An arginine on a short helix of the target, the ferredoxin subunit of Blastopirellula anthranilate 1,2-dioxygenase, meets both chains of the starting antibody Fv through packing, hydrogen bonding and a salt bridge. All structures and binding effects here come from computational prediction, not from experiments.

Target sequence: MFVPLARREDLLPHEVLFRVCGEEWIGLYQLGGQVFAIDARCPHAGALLTRGEVCDGVLSCPIHHWRFRLSDGKYLDEDAPRHDLRMFPIRVVDGQIEVDLPEA

Starting Fv: VH: EVKLQESGAELVKPGASVKLSCKASGYTFTDYTIDWVKQRPGQGLEWIGNIYPEDGYTNYNEKFKNKATLTVDTSSSTAYMQLSSLTSDDSAVYYCARTNDDLEGENFLIMDFWGQGTSVTVSS VL: DIVMTQSQKFMSTSVGDRVSITCKASQNISEVLSWYQQKPGKSPKPLIYWASKRFTGVPDRFTGSRSGTDFTLTISNVQSEDLADYFCEQGLKLPDTFGAGTKLELK

Folding the sequences together gives this model.
């Protein structure tokens, strides 16, 4: 179910918007003008990924250095798809970032 | 029973280096981060950086990236901060504190136990 | 860096009063804000995490609240032992940043 979480204009370059919706922790990022929505909880140890550095489209977890490609959540440190970061589908409608979240 | 014991006060000359220690006891050292915080008299708190003892990974405030070096010795449950190229601006009280970084845990991201502080005085 | 602004540097109060200390974030940080108490010559102590959750052992007279990017620490029925500096801290994005502090004094 697509839920409006933020205005597109509020997501500035090099910033993250953080939202809690039900049990979901969502980080909203922009990369090359495109918006991406991530599960803000690192799949390894549950660290808050908004505290991680983003460099060249790669998000680094602040705890154990796990690296994820921001565009698709791919875990980059080894070929281990079970470690991929959960991503949420998004769309921008009437200036709103809508994120496809599990129904409550 | 959780305790962070910091090293004693330091009086040092400009241009020198100093290495501060923070010995942890009463908990599993590798389960929490160690954060370092600077406080100058009459001024607020500044976050220097943190270190994750399990693998030694560090995050630094850019302001301190060329000033501070954070390390740990897990066999002694001790965290260290080295301050280099000291100037009078480095005169301060330095705290270590532990932080729970697990979203599933209680007290998330609060510095729940602090050392007593180490006074560093840089004299000309 | 996210700037945390505590606009009141000093606040005067009396025992038994209600006082509110404010902290404003320069951007949305959700609930990722902590409050600390520091008495003269002592290290800071935790009060509130996640904007409104009391740390273990903190009296009920301390409450935290959030309205957008504005955060408030309220102390009801102020006691003499509550005279201290109070700091907010955001943890959403590194570097962690602190407000400049609010010193609570007796009239």
């Amino acid at each position: 179910m697509f839920v409006p979480l933020a205005r597109r204009e509020d997501l500035l370059p090099h910033e993250v918007l953080f939202r809690v919706c039900g049990e979901e922790w969502i980080g909203l990022y922009q990369l090359g003008g495109q918006v991406f929505a991530i599960d803000a909880r690192c799949p390894h140890a549950g660290a808050l990924l908004t505290r991680g550095e983003v460099c060249d489209g790669v998000l680094s977890c602040p705890i154990h250095h796990w690296r994820f490609r921001l565009s698709d959540g791919k875990y980059l440190d080894e070929d281990a798809p079970r470690h991929d970061l959960r991503m949420f589908p998004i769309r921008v409608v009437d200036g709103q970032i809508e994120v496809d979240l599990p129904e409550a | 029973e959780v305790k962070l014991q910091e090293s004693g006060a330091e009086l040092v000359k400009p241009g020198a280096s100093v290495k501060l220690s923070c010995k942890a006891s009463g908990y599993t050292f590798t389960d929490y981060t160690i954060d370092w915080v600077k406080q100058r008299p009459g001024q607020g708190l500044e976050w220097i950086g943190n270190i994750y003892p399990e693998d030694g990974y560090t995050n630094y405030n850019e302001k301190f990236k060329n000033k501070a070096t954070l390390t740990v010795d897990t066999s002694s449950s001790t965290a260290y901060m080295q301050l280099s190229s000291l100037t009078s601006d480095d005169s301060a009280v330095y705290y270590c504190a532990r932080t729970n970084d697990d979203l599933e845990g209680e007290n998330f991201l609060i510095m729940d136990f602090w050392g007593q502080g180490t006074s560093v005085t840089v004299s000309s | 860096d996210i700037v945390m602004t505590q606009s009141q540097k000093f606040m005067s109060t009396s025992v038994g009063d209600r006082v509110s200390i404010t902290c404003k974030a320069s951007q949305n940080i959700s609930e990722v804000l902590s409050w600390y108490q520091q008495k003269p010559g002592k290290s800071p102590k935790p009060l509130i995490y996640w904007a409104s959750k009391r740390f273990t052992g903190v009296p009920d007279r301390f409450t935290g609240s959030r309205s957008g990017t504005d955060f408030t620490l309220t102390i009801s029925n102020v006691q003499s032992e509550d005279l201290a500096d109070y700091f907010c801290e955001q943890g959403l994005k590194l570097p962690d940043t602190f407000g400049a502090g609010t010193k609570l004094e007796l009239k």

Numbering is sequential along each chain. Antibody residues are marked heavy-chain or light-chain; all others, like that arginine, Arg51, are the target's. Each mutant is built on and compared with the baseline, the best design so far.

Heavy-chain Leu109→Ser with light-chain Leu92→Tyr is predicted to bind far worse. In the baseline, the CDR-H3 leucine rests against Arg51, while the CDR-L3 leucine touches Phe18 and Thr50 and hydrogen-bonds to the latter through its backbone. The mutant cannot be placed reliably on the target, so no new contacts explain the result. Both substitutions are dropped.

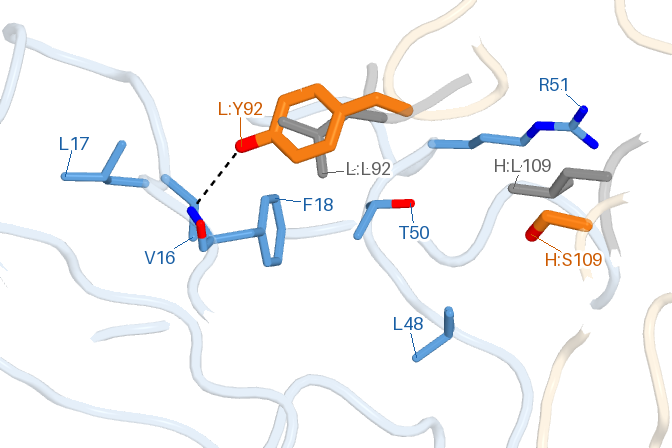
Light-chain Leu92→Tyr and heavy-chain Leu109→Ser near Phe18, Thr50 and Arg51, with old side chains gray, new ones orange and target residues blue. Throughout, dashed lines are the polar contacts of just the one model drawn; only those that persist from model to model count as bonds in the text.

Heavy-chain Ile110→Leu with light-chain Ser30→Ala and Val32→Ala is expected to hurt binding. Heavy-chain position 110 makes no stable target contact either way. In CDR-L1, light-chain Ala30 still touches Phe18, but light-chain Ala32 no longer reaches it. Lost packing on this aromatic strand residue is a plausible cost, and the baseline stands.

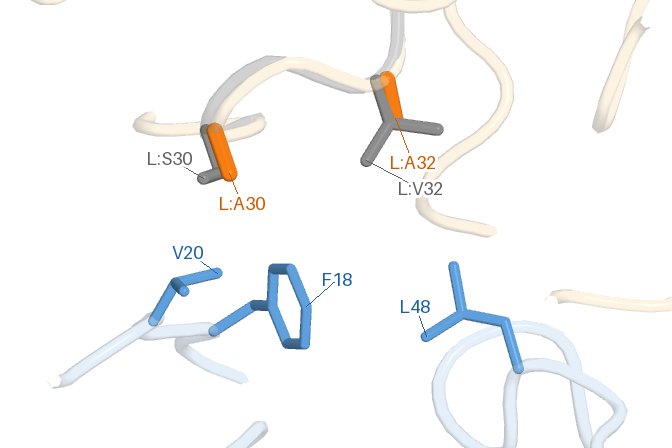
Light-chain Ser30→Ala and Val32→Ala with Phe18, Val20 and Leu48.

Light-chain Ser30→Tyr and Trp50→Phe together are predicted to be tolerated, with little change in binding. The tyrosine keeps Phe18 and also reaches Leu17. In CDR-L2, the phenylalanine retains Trp25 and adds Phe18 and Val20, while heavy-chain Tyr57 gains a hydrogen bond to His65. The extra contacts bring no clear benefit, and neither substitution is kept.

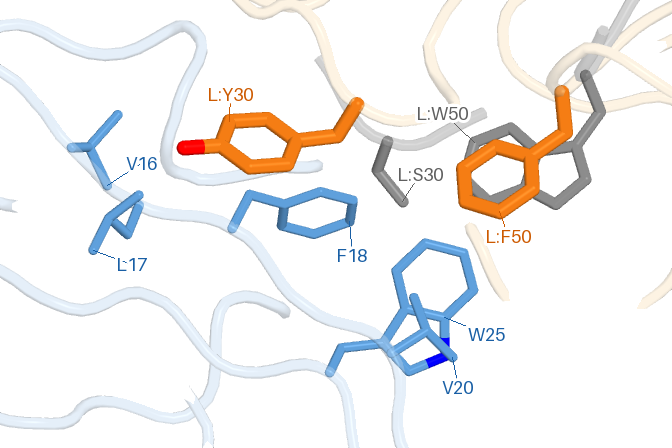
Light-chain Ser30→Tyr and Trp50→Phe with Leu17, Phe18, Val20 and Trp25.

Combining heavy-chain Tyr52→Phe with light-chain Val32→Gly and Leu92→Phe gives a poorer predicted binder. Without its hydroxyl, the CDR-H2 ring loses its hydrogen bond to the Pro62 backbone and lies against Ile63 and His64. Light-chain Phe92 adds Val16 packing and a backbone hydrogen bond with Arg51, but light-chain Gly32 loses Phe18, as alanine did. No single cause can be separated, and the mutant is discarded.

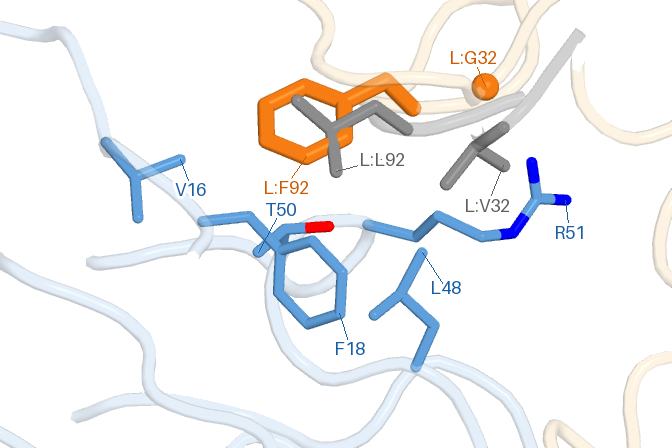
Light-chain Leu92→Phe and Val32→Gly with Val16, Phe18, Thr50 and Arg51.

Heavy-chain Asp101→Trp is predicted to bind better. In CDR-H3, the aspartate touches only Ile63, whereas the indole spans two target loops, meeting Ala45 and Ala47 on one and Ile63 and His64 on the other. A broad ring probably suits this largely nonpolar patch better than a small charged group. The gain comes although heavy-chain Leu103, Phe108 and Leu109 lose their packing on Arg41, Leu48 and Arg51, respectively. This mutant becomes the baseline.

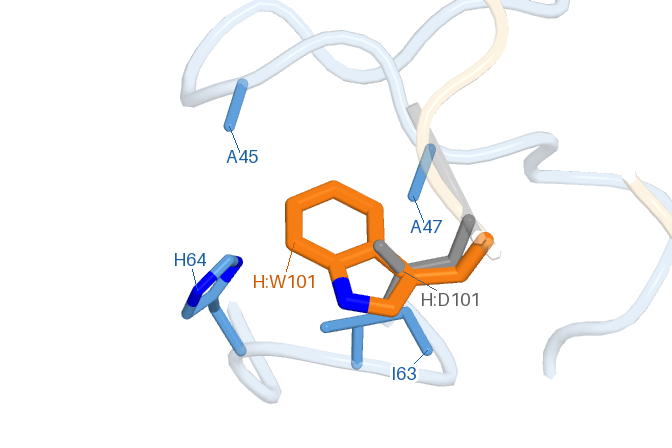
Heavy-chain Asp101→Trp with Ala45, Ala47, Ile63 and His64.

Heavy-chain Thr33→Ala and Leu109→Val with light-chain Leu92→Ala are predicted to be very damaging. The CDR-H1 threonine only grazes Ile63 to begin with, and the new valine packs against Arg51. Light-chain Ala92 keeps the backbone bond to Thr50 but gives up packing on Phe18 and Thr50, which may contribute. Heavy-chain Asn59 and Leu103 also lose contacts, while heavy-chain Asn107 gains some. Nothing is carried forward.

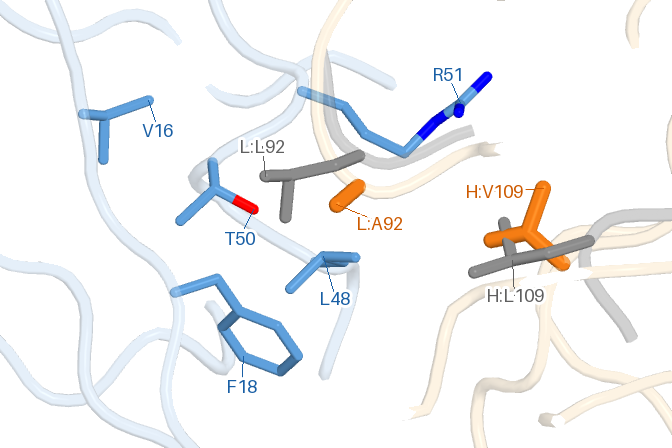
Light-chain Leu92→Ala and heavy-chain Leu109→Val with Phe18, Thr50 and Arg51.

The mutant carrying heavy-chain Asn59→Phe and Trp101→Gln plus light-chain Trp50→Val is a far poorer predicted binder. The phenylalanine cannot make the asparagine's hydrogen bond to the Pro62 backbone, the glutamine retains only Ile63, and the valine falls short of Phe18 and Trp25. Any of these losses could matter, and new heavy-chain contacts with Arg41 and Gly46 do not compensate. The baseline is unchanged.

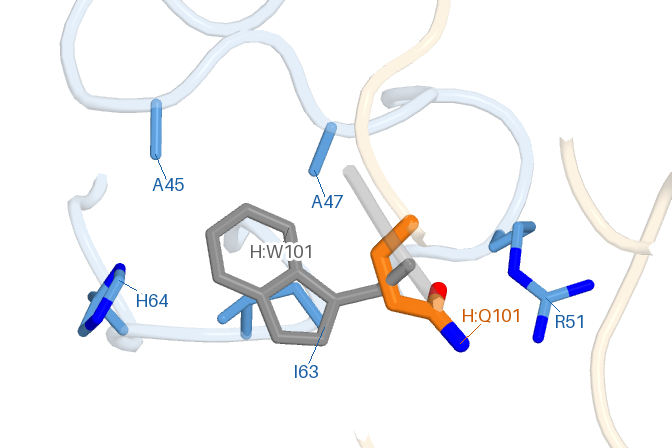
Heavy-chain Trp101→Gln with Ala45, Ala47, Ile63 and His64.

Light-chain Lys93→Tyr and Leu94→Met, both in CDR-L3, are expected to hurt binding severely. Methionine lies against Arg51 as leucine does. Tyrosine trades the lysine's hydrogen bond to the His14 backbone for packing and a hydrogen bond at Val16, whose backbone loses its bond to light-chain Gln27. Disturbing this polar network may be the cost, and the pair is dropped.

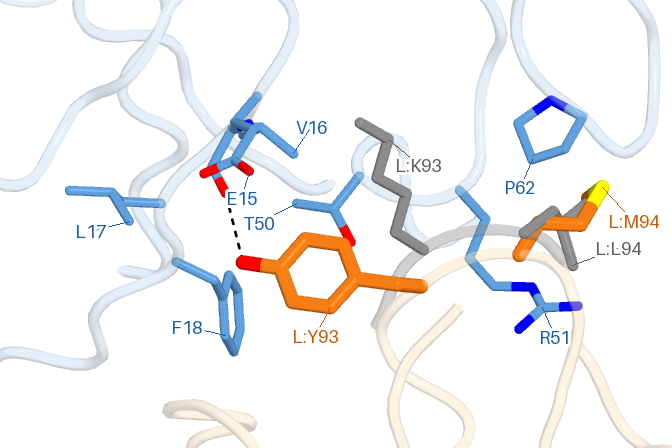
Light-chain Lys93→Tyr and Leu94→Met with Glu15, Val16 and Arg51.

Heavy-chain Leu103→Pro with light-chain Phe55→Ala is predicted to be advantageous. Proline keeps Trp25 and touches Gly46 in place of Leu48, while heavy-chain Phe108 settles on Trp25 and heavy-chain Leu109 returns to Arg51. Proline's restricted backbone may steady CDR-H3. Light-chain position 55 has no lasting target contact before or after, though an indirect contribution is possible. Both substitutions enter the baseline.

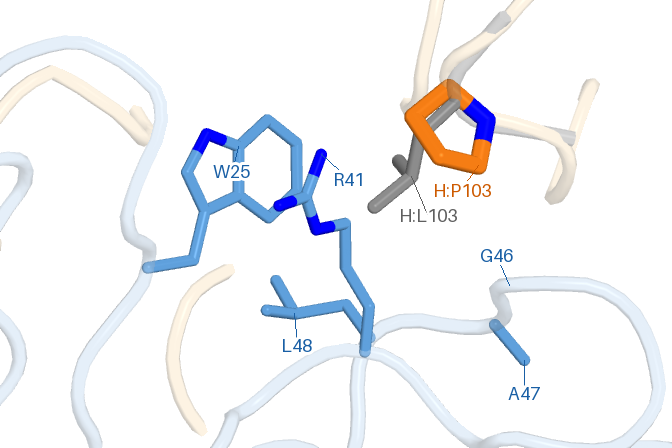
Heavy-chain Leu103→Pro with Trp25, Gly46 and Leu48.

With light-chain Asn28→Arg and Leu92→Phe, the antibody is predicted to bind far worse. The asparagine only brushes Phe18 and Arg19; the arginine reaches Leu17 and forms a salt bridge with Asp10, but sits near the like-charged Arg19. The phenylalanine adds Val16, while light-chain Val32 shifts from Phe18 to Leu48 and light-chain Gln27 loses its Val16 bond. Repulsion, crowding or both could be responsible. Neither substitution is kept.

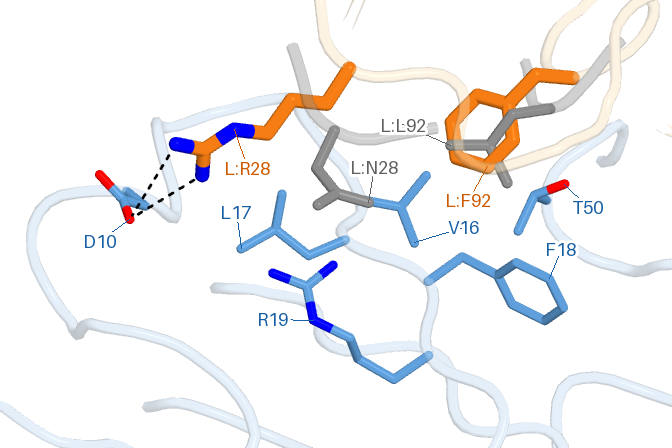
Light-chain Leu92→Phe and Asn28→Arg with Asp10, Val16, Phe18 and Arg19.

Heavy-chain Tyr52→Phe with light-chain Ser30→Ala is predicted to bind about as well as the baseline, which stays. The ring keeps Ile63 but loses its packing and hydrogen bond with His64. The alanine still meets Phe18, and light-chain Asn28 gains packing on Arg19. Both hydroxyls appear dispensable here, which casts more suspicion on shrinking light-chain Val32 in the earlier mutants.

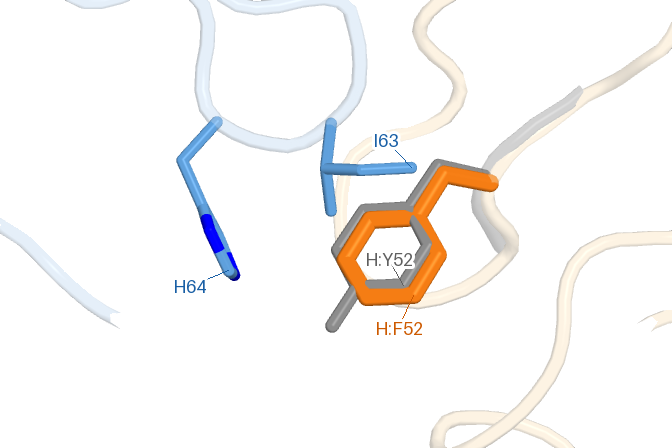
Heavy-chain Tyr52→Phe with Ile63 and His64.

Light-chain Gly91→Ala is expected to be neutral for binding. This CDR-L3 position hydrogen-bonds to Arg51 through its backbone with either residue, so the added methyl seems to fit without contributing. The baseline keeps glycine.

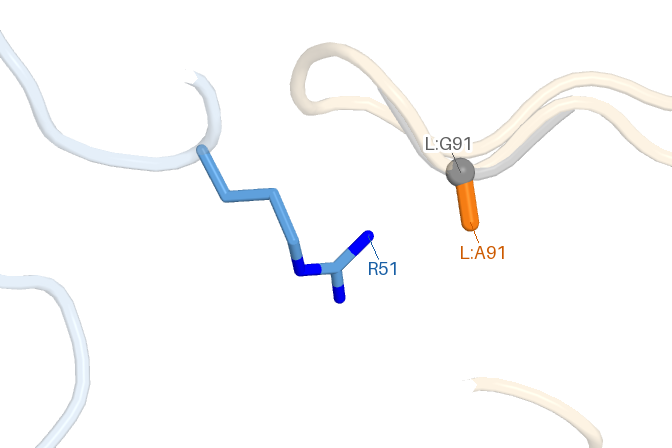
Light-chain Gly91→Ala with Arg51.

Heavy-chain Glu54→Gly and Asp55→Asn with light-chain Leu92→Val are expected to help binding. CDR-H2 sheds two negative charges: glycine gives up a marginal His64 contact, and asparagine bonds to the Ile63 backbone where aspartate bonds to His65. Valine stops packing on Thr50 but preserves the backbone bond to it and the Phe18 contact. Packing also appears between heavy-chain Tyr57 and Pro62, light-chain Asn28 and Arg19, and light-chain Lys93 and Val16. Credit cannot be divided, and all three substitutions join the baseline.

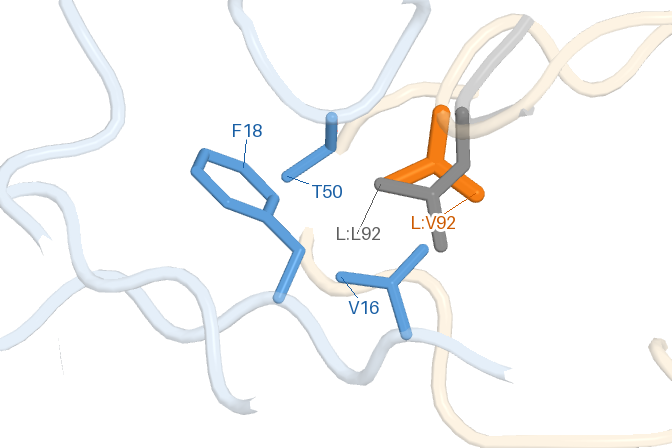
Light-chain Leu92→Val with Val16, Phe18 and Thr50.

Light-chain Leu94→Arg is predicted to be tolerated, without clear gain. The side chain leaves Arg51 to lie against Glu53, and heavy-chain Asn59 gains packing on Pro62, while light-chain Gln27 and Lys93 lose their bonds to the Val16 and His14 backbones. These changes may roughly cancel, and leucine stays.

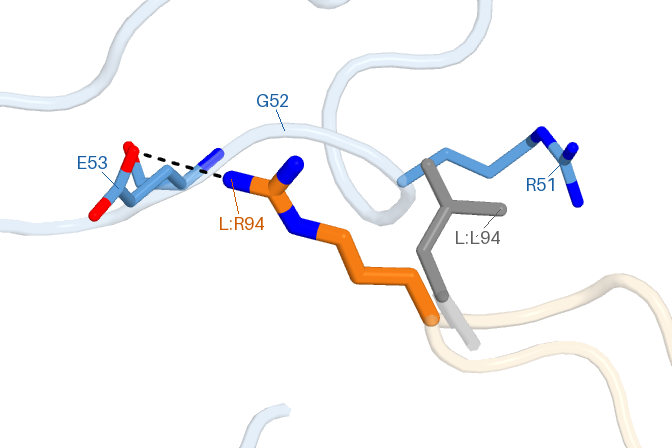
Light-chain Leu94→Arg with Arg51, Gly52 and Glu53.

Heavy-chain Trp101→Ile with light-chain Val92→Tyr makes a far poorer predicted binder. Isoleucine reaches only Ile63, like aspartate and glutamine, suggesting that hydrophobicity cannot replace the indole's breadth. Tyrosine keeps Phe18 packing and bonds to the Val16 and Phe18 backbones, but the Thr50 bond disappears, as do hydrogen bonds from light-chain Gln27 and Lys93. Either substitution could be responsible, and both are dropped.

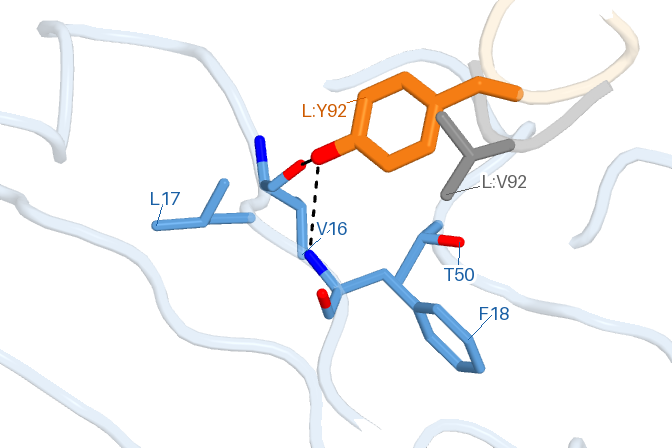
Light-chain Val92→Tyr with Val16, Phe18 and Thr50.

The best design overall carries heavy-chain Glu54→Gly, Asp55→Asn, Asp101→Trp and Leu103→Pro with light-chain Phe55→Ala and Leu92→Val. It is predicted to bind far better than the starting Fv, and its interface is modelled with confidence.

Final Fv: VH: EVKLQESGAELVKPGASVKLSCKASGYTFTDYTIDWVKQRPGQGLEWIGNIYPGNGYTNYNEKFKNKATLTVDTSSSTAYMQLSSLTSDDSAVYYCARTNWDPEGENFLIMDFWGQGTSVTVSS VL: DIVMTQSQKFMSTSVGDRVSITCKASQNISEVLSWYQQKPGKSPKPLIYWASKRATGVPDRFTGSRSGTDFTLTISNVQSEDLADYFCEQGVKLPDTFGAGTKLELK

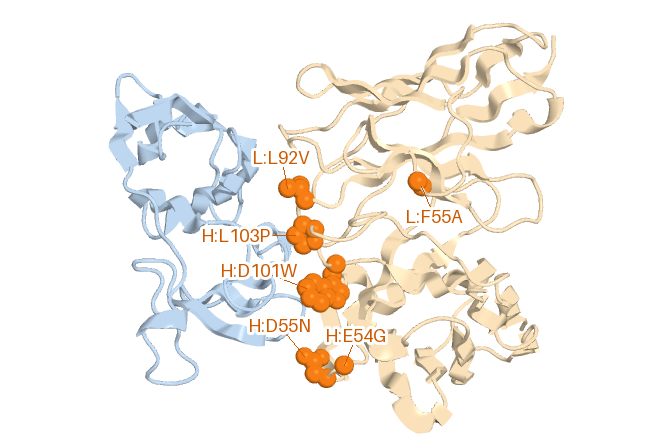
The final complex, with the target pale blue, the antibody pale orange and side chains that differ from the start as orange spheres.

The predictions favor a broad aromatic at heavy-chain position 101, bridging Ala45 and Ala47 to Ile63 and His64; tryptophan here is the only gain traced to a single substitution. Nearby, they favor rings at heavy-chain positions 52 and 57 and asparagines at heavy-chain positions 55 and 59 along the Pro62–His65 loop, with heavy-chain Pro103 against Trp25. Phe18 is best surrounded by light-chain Val32, an aromatic at light-chain position 50 and a medium aliphatic, valine or leucine, at light-chain position 92. Light-chain Lys93 bonds to His14 and Glu15. Arg51 is held by heavy-chain Leu109, light-chain Leu94, the light-chain Gly91 backbone and a salt bridge from light-chain Asp96, which is never varied.

The choices to avoid are inferred from combined substitutions and so are less certain: smaller side chains in place of heavy-chain Trp101 or light-chain Val32, an aromatic or alanine at light-chain position 92, valine at light-chain position 50, a positive charge beside Arg19, and aromatic replacements for heavy-chain Asn59 or light-chain Lys93.